# Antibody Fv design against a bacterial DUF2442 domain-containing protein

Target, a DUF2442 domain-containing protein: MNPRVISVEAIKDHTLKLSFENNETRLFDVSPFLEKGIFKELQDYNYFKRVSVAFGSVEWPHEQDFSNDTLYLLSTSLDS

Starting heavy (HC) and light (LC) variable domains, each numbered sequentially: VH: EVQLVESGGGLVKPGGSLKLSCAASGFNFEIFMMSWVRQSPEKRLEWVATIVPLLDFTYYPDSVKGRFTISRDNAKNTLYLQMSSLRSDDTAIYYCTRGQNPLGSMAYWGQGTILTVSS VL: DIVVTQSPKFMSTSAGDRVSITCKARQDISSYFNWYQQKPGQSPKLLIYRASNRYTGVPDRFTGSGSGTDFTLTISSVQSEDVADYFCQQRKYSRFTFGAGTKLELK

Folding the sequences together gives this model.
């Protein structure tokens, strides 16, 4: 079971800074997803910033989300 | 060691079809964004397809949309490019690429496989 | 897709010279921008990612700069092993466009 997200911060370039329960901090690039379906709304940075932690993962007000597996497996260490 | 080995190139007549393969090894294939990039005889580089991992979103430029299909087989660690309705201007070296990290910039390139579309 | 215009097409220079290659994007791409080097008979190699970060093993004489629409690759002191083709690339939203390339030669 991949670790759960405990905090999220939207930063520049459609990137999420994520803290995980295993004490890792990682960066997740949302930009590859932004041209498909409900994720298109995330292109608006004022909306993108409204992300929050939900159920060990993240979500936006209009129900865009990523699984915690996607967030953990596709993210990179903050120092990389 | 990360390795990408393309194969399946050859000589095809206009209107024909061909499927390219890229055998990948040395990394967890299923979590990496993969792309195909071609290089014309004039040395122009053109991106032709991307598949995003896990959600498997695919993207194509207008020049090949509807004619080319990128796919992956995670059990075989193999990336594919199915090409149809080939034209002479599809003649190029086709490279398989992998990001420096799962969603990163194209850091790993294979040796390429040559497609020639000619009468 | 976002057109990038690369200049110059050809550059002839002397070893030790400082050279610059420029690319202009037709719209704002922030720092979603890379530079590649391709030596004869080889596949392209990543030099610079996110406009200004050197990829692993890239000598510090290679410097990327710029953001938004204007990007520059600078080689502070050209070496003989730098004879190659150089390509810029934008990658906003993971849709890629390459510049037409710059051929660098030594006199």

All structures were predicted, and every effect on binding was judged from a computed assessment of the interface, not from measurement.

## The light-chain loops and their neighbors

Trial 1 made LC Y93W in CDR-L3, where the tyrosine lay against target Ser31, Leu34, Glu35 and Gln43. The calculation favored the change, and it was carried forward. Tryptophan met the same residues, so its broader ring probably covered this partly nonpolar helical surface more fully.

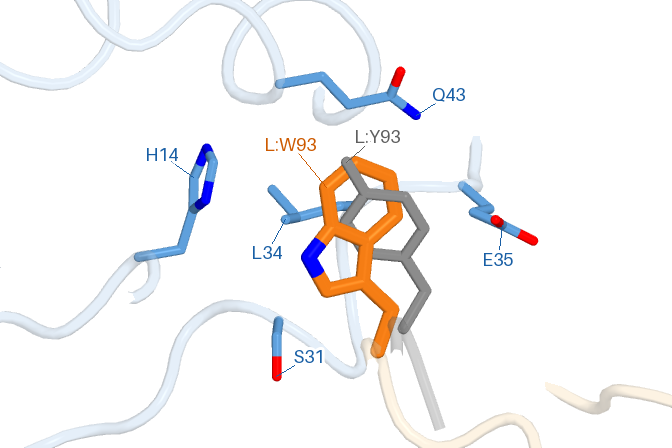
LC Y93W beside target His14, Ser31, Leu34, Glu35 and Gln43, with the old side chain gray, the new one orange and the target blue. Only one of the repeated predictions is pictured each time, with dashes for its possible hydrogen bonds; the text follows the consensus of the predictions, so the two can differ.

Trial 2 combined LC Y32G + LC S94D. Tyr32, in CDR-L1, rested on target Asp13 and hydrogen-bonded to its backbone, while Ser94 touched target Pro32. The pair ranked far lower than the best design so far. The binder adopted a different pose, in which Gly32 had no lasting contact and Asp94 sat near target Asp69. Losing the ring and adding a negative charge against an acidic target could both have contributed.

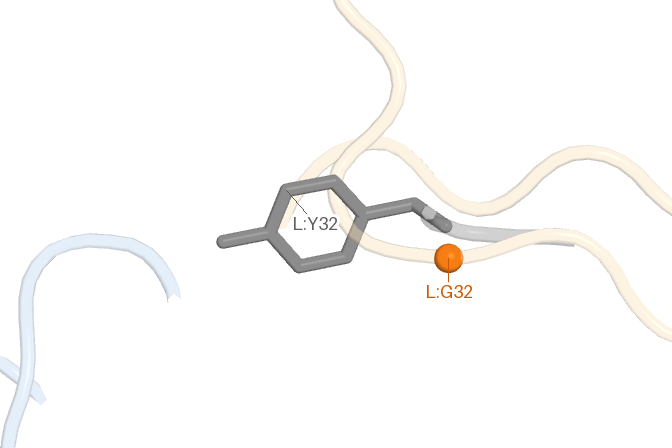
LC Y32G, with the earlier binder superimposed on the variant and no target residue near enough to draw.

Trial 3 tested HC Y59T + HC N101T + LC W93N. Tyr59, in CDR-H2, hydrogen-bonded to the backbone of target Pro32 and leaned on target Pro32 and Lys36. Asn101, in CDR-H3, met target Thr76, and Trp93 covered the patch around target Leu34. This variant was far inferior by the score. Thr101 kept its contact, but Thr59 fell short of the target and Asn93 only grazed it. LC Arg95 came to rest on target Glu35, apparently little compensation for two missing aromatic rings.

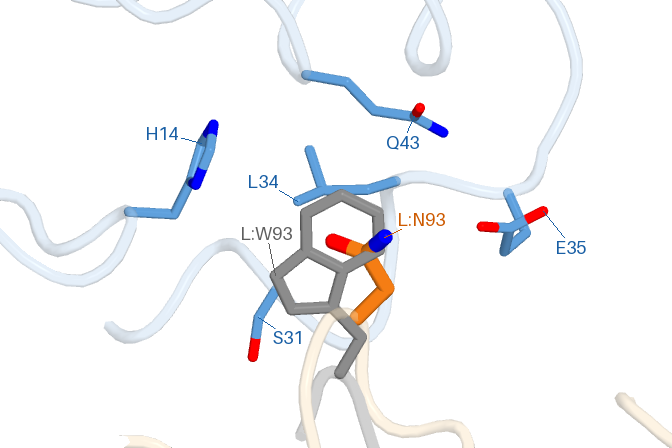
LC W93N with target His14, Ser31, Leu34, Glu35 and Gln43.

## The heavy-chain loops and target Pro32 and Phe33

In trial 4, the changes were HC I31W + HC V52W + HC F57D. Ile31 touched target Leu73, Val52 sat against target Pro32 and Phe33, and Phe57 lay along target Phe33, Lys36 and Phe39. The set was computed to be highly unfavorable. No reliable binding arrangement emerged, so new contacts could not be read. The tryptophans may have crowded the interface, and aspartate was a poor chemical match for two phenylalanines.

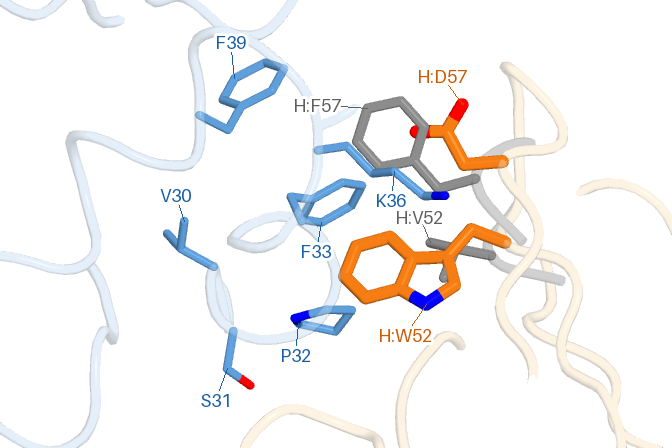
HC F57D and HC V52W superimposed on the earlier pose, near target Pro32, Phe33, Lys36 and Phe39.

Trial 5 paired HC V52I + LC W93Y, lengthening the valine beside target Pro32 and Phe33 and restoring tyrosine over target Leu34. It ranked lower. Ile52 retained target Phe33 but lost Pro32, while Tyr93 kept the tryptophan's partners. LC Tyr32 gained hydrogen bonds to target Asp29 and Ser31. Since the first trial had isolated tryptophan's advantage, the reversal could explain the drop without any penalty from isoleucine.

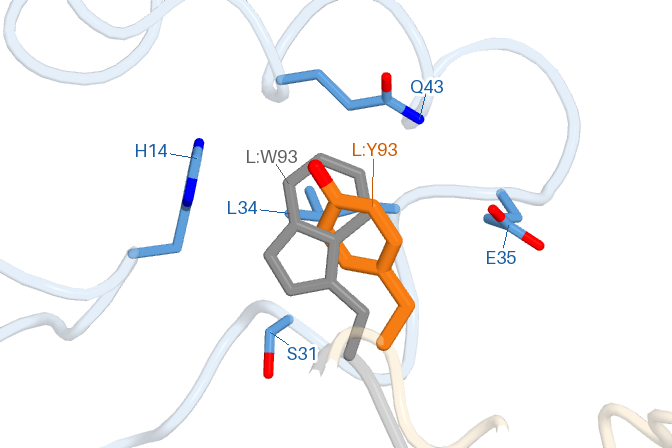
LC W93Y with target His14, Ser31, Leu34, Glu35 and Gln43.

## CDR-H3 and CDR-L3

Trial 6 introduced HC P102M + LC S94F, replacing a proline on target Leu74 and a serine on target Pro32. The calculation strongly disfavored them. Met102 still touched target Leu74, Phe94 reached target Ser31 as well as Pro32, and LC Trp93 traded target Ser31 for His14. Proline may have held CDR-H3 in shape, or the phenylalanine may have nudged the neighboring tryptophan out of place.

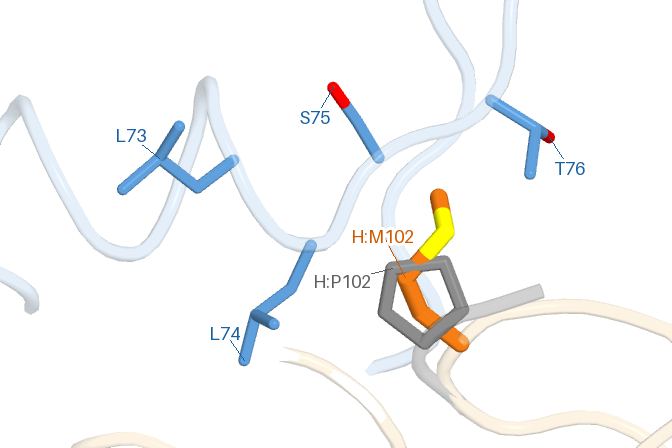
HC P102M with target Leu73, Leu74, Ser75 and Thr76.

Trial 7 made HC N101S + LC R95I. Asn101 lay on target Thr76, and Arg95 only brushed target Glu35. The result ranked far below the best design so far. Both new side chains made only marginal contact with those partners. LC Ser30 and Tyr32 also let go of target Asp13, although Tyr32 gained a hydrogen bond to target Asp29. That loosening, or the removal of a positive charge near a glutamate, may have been the cost.

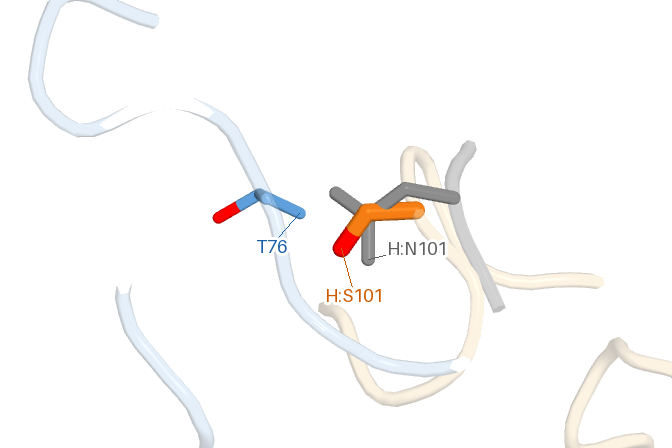
HC N101S beside target Thr76.

Trial 8 brought together HC Y59W + LC W93K + LC S94I. Tyr59 supplied the hydrogen bond to the backbone of target Pro32, Ser94 touched the same proline, and Trp93 lay over target Leu34 and its neighbors. By the score, the combination was greatly inferior. The complex could not be modelled with confidence. Plausible causes included the missing tyrosine hydroxyl and a flexible lysine standing in for a flat ring.

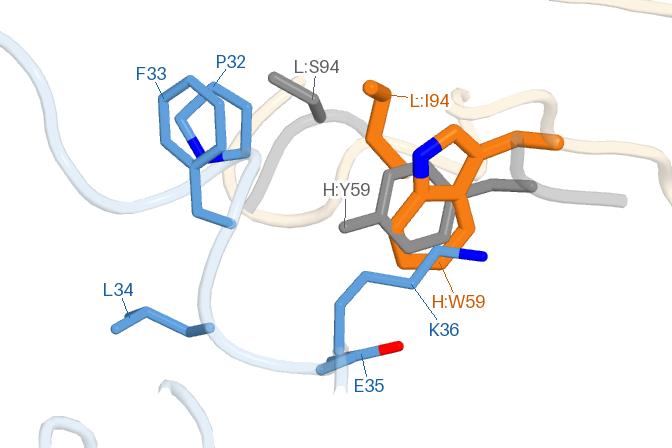
HC Y59W and LC S94I near target Pro32, Phe33, Leu34, Glu35 and Lys36.

Trial 9 changed one residue, HC L103R, where the leucine nestled among target Asp29, Pro32 and Leu74. Arginine was computed to be very unfavorable, and the binder's placement became uncertain. Although the nearby aspartate offered a possible salt bridge, this largely nonpolar site probably could not accommodate a long, charged side chain.

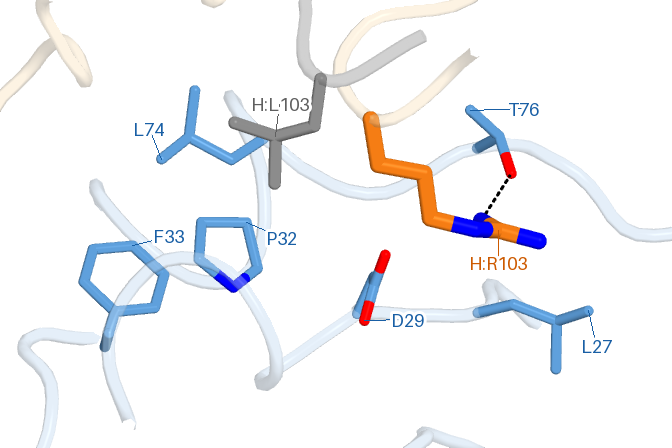
HC L103R among target Leu27, Asp29, Pro32, Phe33, Leu74 and Thr76.

## CDR-H2 and the surrounding nonpolar surface

Trial 10 tested HC L54V + LC S94T. Leu54 spanned target Thr70 and Leu74, and Ser94 met target Pro32. The calculation disfavored the pair. The shorter Val54 reached only target Leu74. Thr94 kept the proline contact, but LC Trp93 again exchanged target Ser31 for His14, as it had beside Phe94. Either the reduced reach or that shift could have mattered.

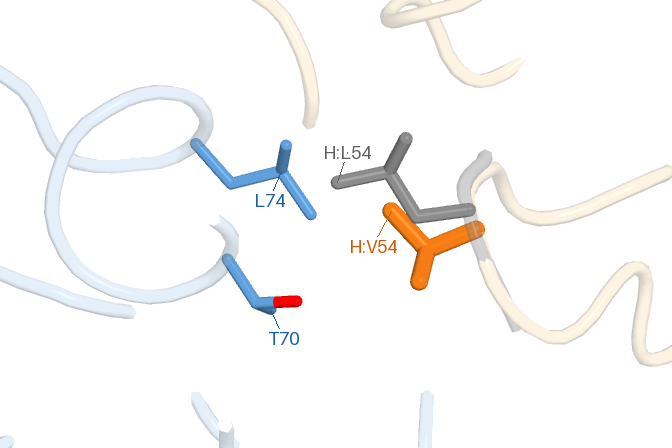
HC L54V with target Thr70 and Leu74.

Trial 11 consisted of HC L55Y + HC Y59W + LC W93V. Leu55 touched target Phe33 and Phe66, Tyr59 hydrogen-bonded to the backbone of target Pro32, and Trp93 covered target Leu34. The variant ranked much lower, with no dependable model of the complex. Like trial 8, it had lost both the Tyr59 hydroxyl and the Trp93 ring, so it said little about tyrosine at HC 55.

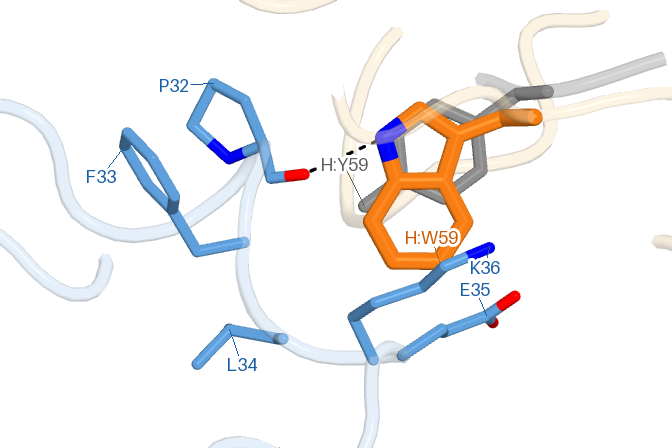
HC Y59W near target Pro32, Phe33, Leu34, Glu35 and Lys36.

## The edge at target Leu73 and Thr76

Trial 12 applied HC E30R + HC N101Y. Glu30, in CDR-H1, had no persistent target contact, and Asn101 rested on target Thr76. The pair was superior by the score and became the best design so far. Arg30 lightly touched target Leu73, Tyr101 stayed on target Thr76, and HC Met33 gained contact with target Pro32. Reversing the charge may have suited the acidic target, but no salt bridge appeared, and neither change was tested alone.

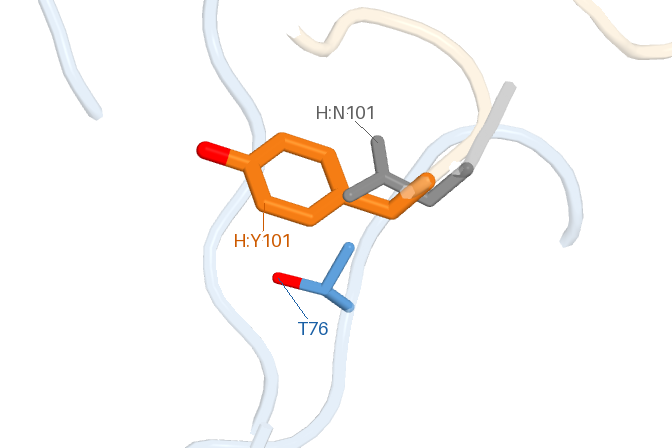
HC N101Y beside target Thr76.

Trial 13 made the single change HC I31M at the contact with target Leu73. It ranked far lower. Methionine still met that leucine, and the only contact lost was a distant one, between LC Trp93 and target Glu35. The contacts did not explain so large a drop, though branched isoleucine may have steadied the loop better.

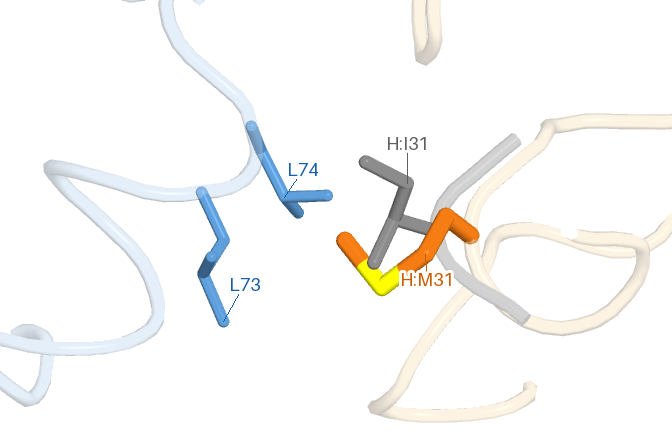
HC I31M with target Leu73 and Leu74.

## The target's phenylalanine cluster

Trial 14 combined HC L55F + HC Y101N + HC M106F. Leu55 now touched only target Phe33, Tyr101 lay on target Thr76, and Met106 made no regular target contact. The set was computed to be favorable, and all three changes were kept. Phe55 reached target Phe33, Phe39, Phe66 and Thr70, the restored Asn101 held target Thr76, and Phe106 stayed off the target. HC Tyr59 picked up target Glu35, while HC Leu54 lost target Thr70 and Leu73 and LC Tyr32 lost target Ser31. Fuller aromatic packing at HC 55 was a likely explanation, though that change was never isolated.

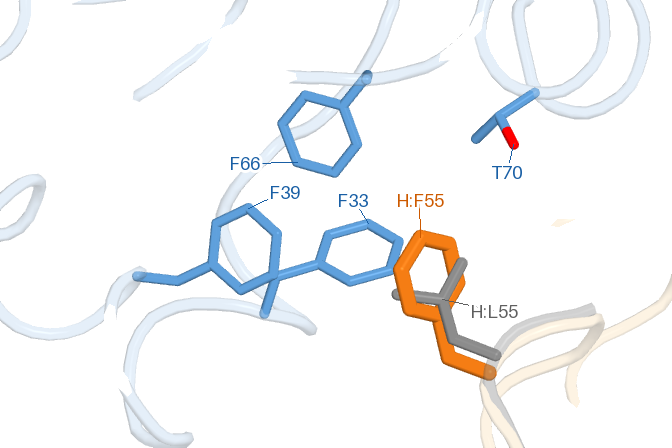
HC L55F with target Phe33, Phe39, Phe66 and Thr70.

## Around target Asp29 and Glu35

Trial 15 tried HC Y59N + LC Y32K + LC S94T. Tyr59 hydrogen-bonded to the backbone of target Pro32 and lay along target Glu35 and Lys36. Tyr32 touched target Asp13 and hydrogen-bonded to target Asp29, and Ser94 skimmed target Pro32. The calculation heavily disfavored this set. Lys32 formed a salt bridge with target Asp29 and hydrogen bonds to target Ser31 and the Asp13 backbone, and Thr94 met target Ser31 and Pro32. However, Asn59 made only faint contact, HC Phe55 lost target Phe39, LC Ser31 released target Asp13, and LC Trp93 again shifted toward target His14. The new polar bonds apparently could not offset these losses.

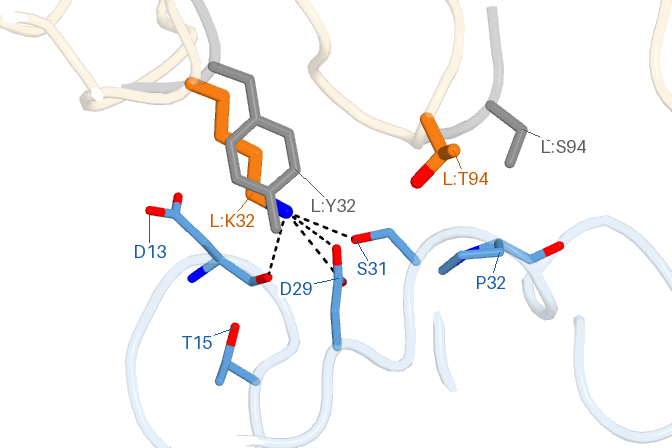
LC Y32K and LC S94T with target Asp13, Thr15, Asp29, Ser31 and Pro32.

Trial 16 paired HC L103I + LC W93Y. Leu103 sat among target Asp29, Pro32 and Leu74, and Trp93 spanned target Ser31, Leu34, Glu35 and Gln43. The variant was markedly inferior by the score. Ile103 kept the leucine's partners, but Tyr93 retained only a glancing contact with target Glu35, and HC Phe55 lost target Phe39. The smaller ring probably contributed, leaving isoleucine's own effect unresolved.

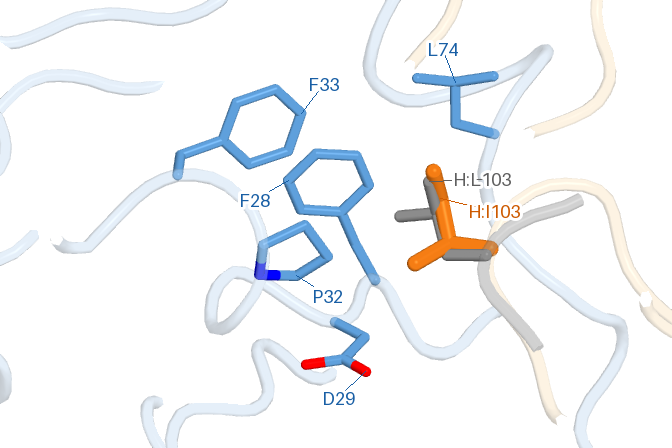
HC L103I with target Phe28, Asp29, Pro32, Phe33 and Leu74.

Trial 17 made LC R95Y, replacing an arginine that by now formed a salt bridge with target Glu35. This ranked far lower. Tyrosine lay against the glutamate, and LC Tyr32 gained a hydrogen bond to target Ser31. The charge pairing was gone, which suggested that this position needed a positive charge more than a ring.

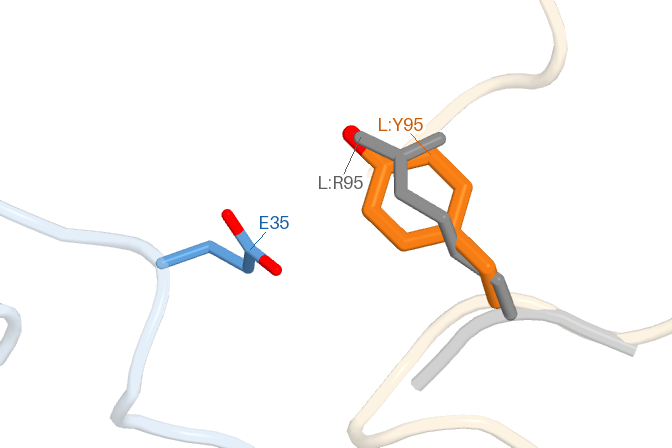
LC R95Y beside target Glu35.

## What the predictions favor against this target

The best design overall came from trial 14: VH: EVQLVESGGGLVKPGGSLKLSCAASGFNFRIFMMSWVRQSPEKRLEWVATIVPLFDFTYYPDSVKGRFTISRDNAKNTLYLQMSSLRSDDTAIYYCTRGQNPLGSFAYWGQGTILTVSS VL: DIVVTQSPKFMSTSAGDRVSITCKARQDISSYFNWYQQKPGQSPKLLIYRASNRYTGVPDRFTGSGSGTDFTLTISSVQSEDVADYFCQQRKWSRFTFGAGTKLELK

It carried HC E30R + HC L55F + HC M106F + LC Y93W, ranked far higher than the start, and had a confidently predicted interface.

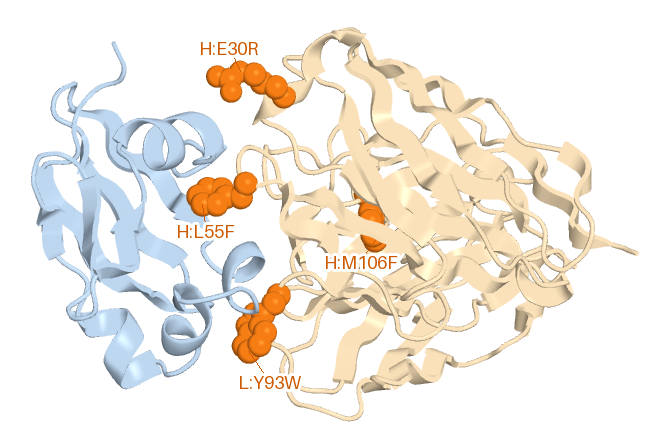
The whole final complex, with the target pale blue, the binder pale orange and side chains that differ from the start as orange spheres.

The predictions favored nonpolar and aromatic side chains across the center of the site. HC Phe55 and Phe57 covered the target's phenylalanine cluster, and HC Val52 met target Pro32 and Phe33. HC Pro53, Leu54, Pro102 and Leu103 surrounded target Leu74, with HC Ile31 on target Leu73. LC 93 did best as tryptophan over target Leu34. Every variant replacing HC Tyr59, which hydrogen-bonded to the target backbone, or enlarging LC Ser94 ranked lower, although all carried other changes too.

At the acidic rim, the calculations favored positive charges and hydrogen-bond donors. LC Arg95 paired with target Glu35, LC Arg50, Ser30 and Ser31 engaged target Asp13, and LC Tyr32 bonded to target Asp29.

The clearest things to avoid, each tested alone, were arginine at HC 103, methionine at HC 31 and tyrosine in place of LC Arg95. Combined changes also argued against shrinking the interface aromatics or introducing aspartates, and extra polar contacts did not rescue variants whose predicted packing had weakened.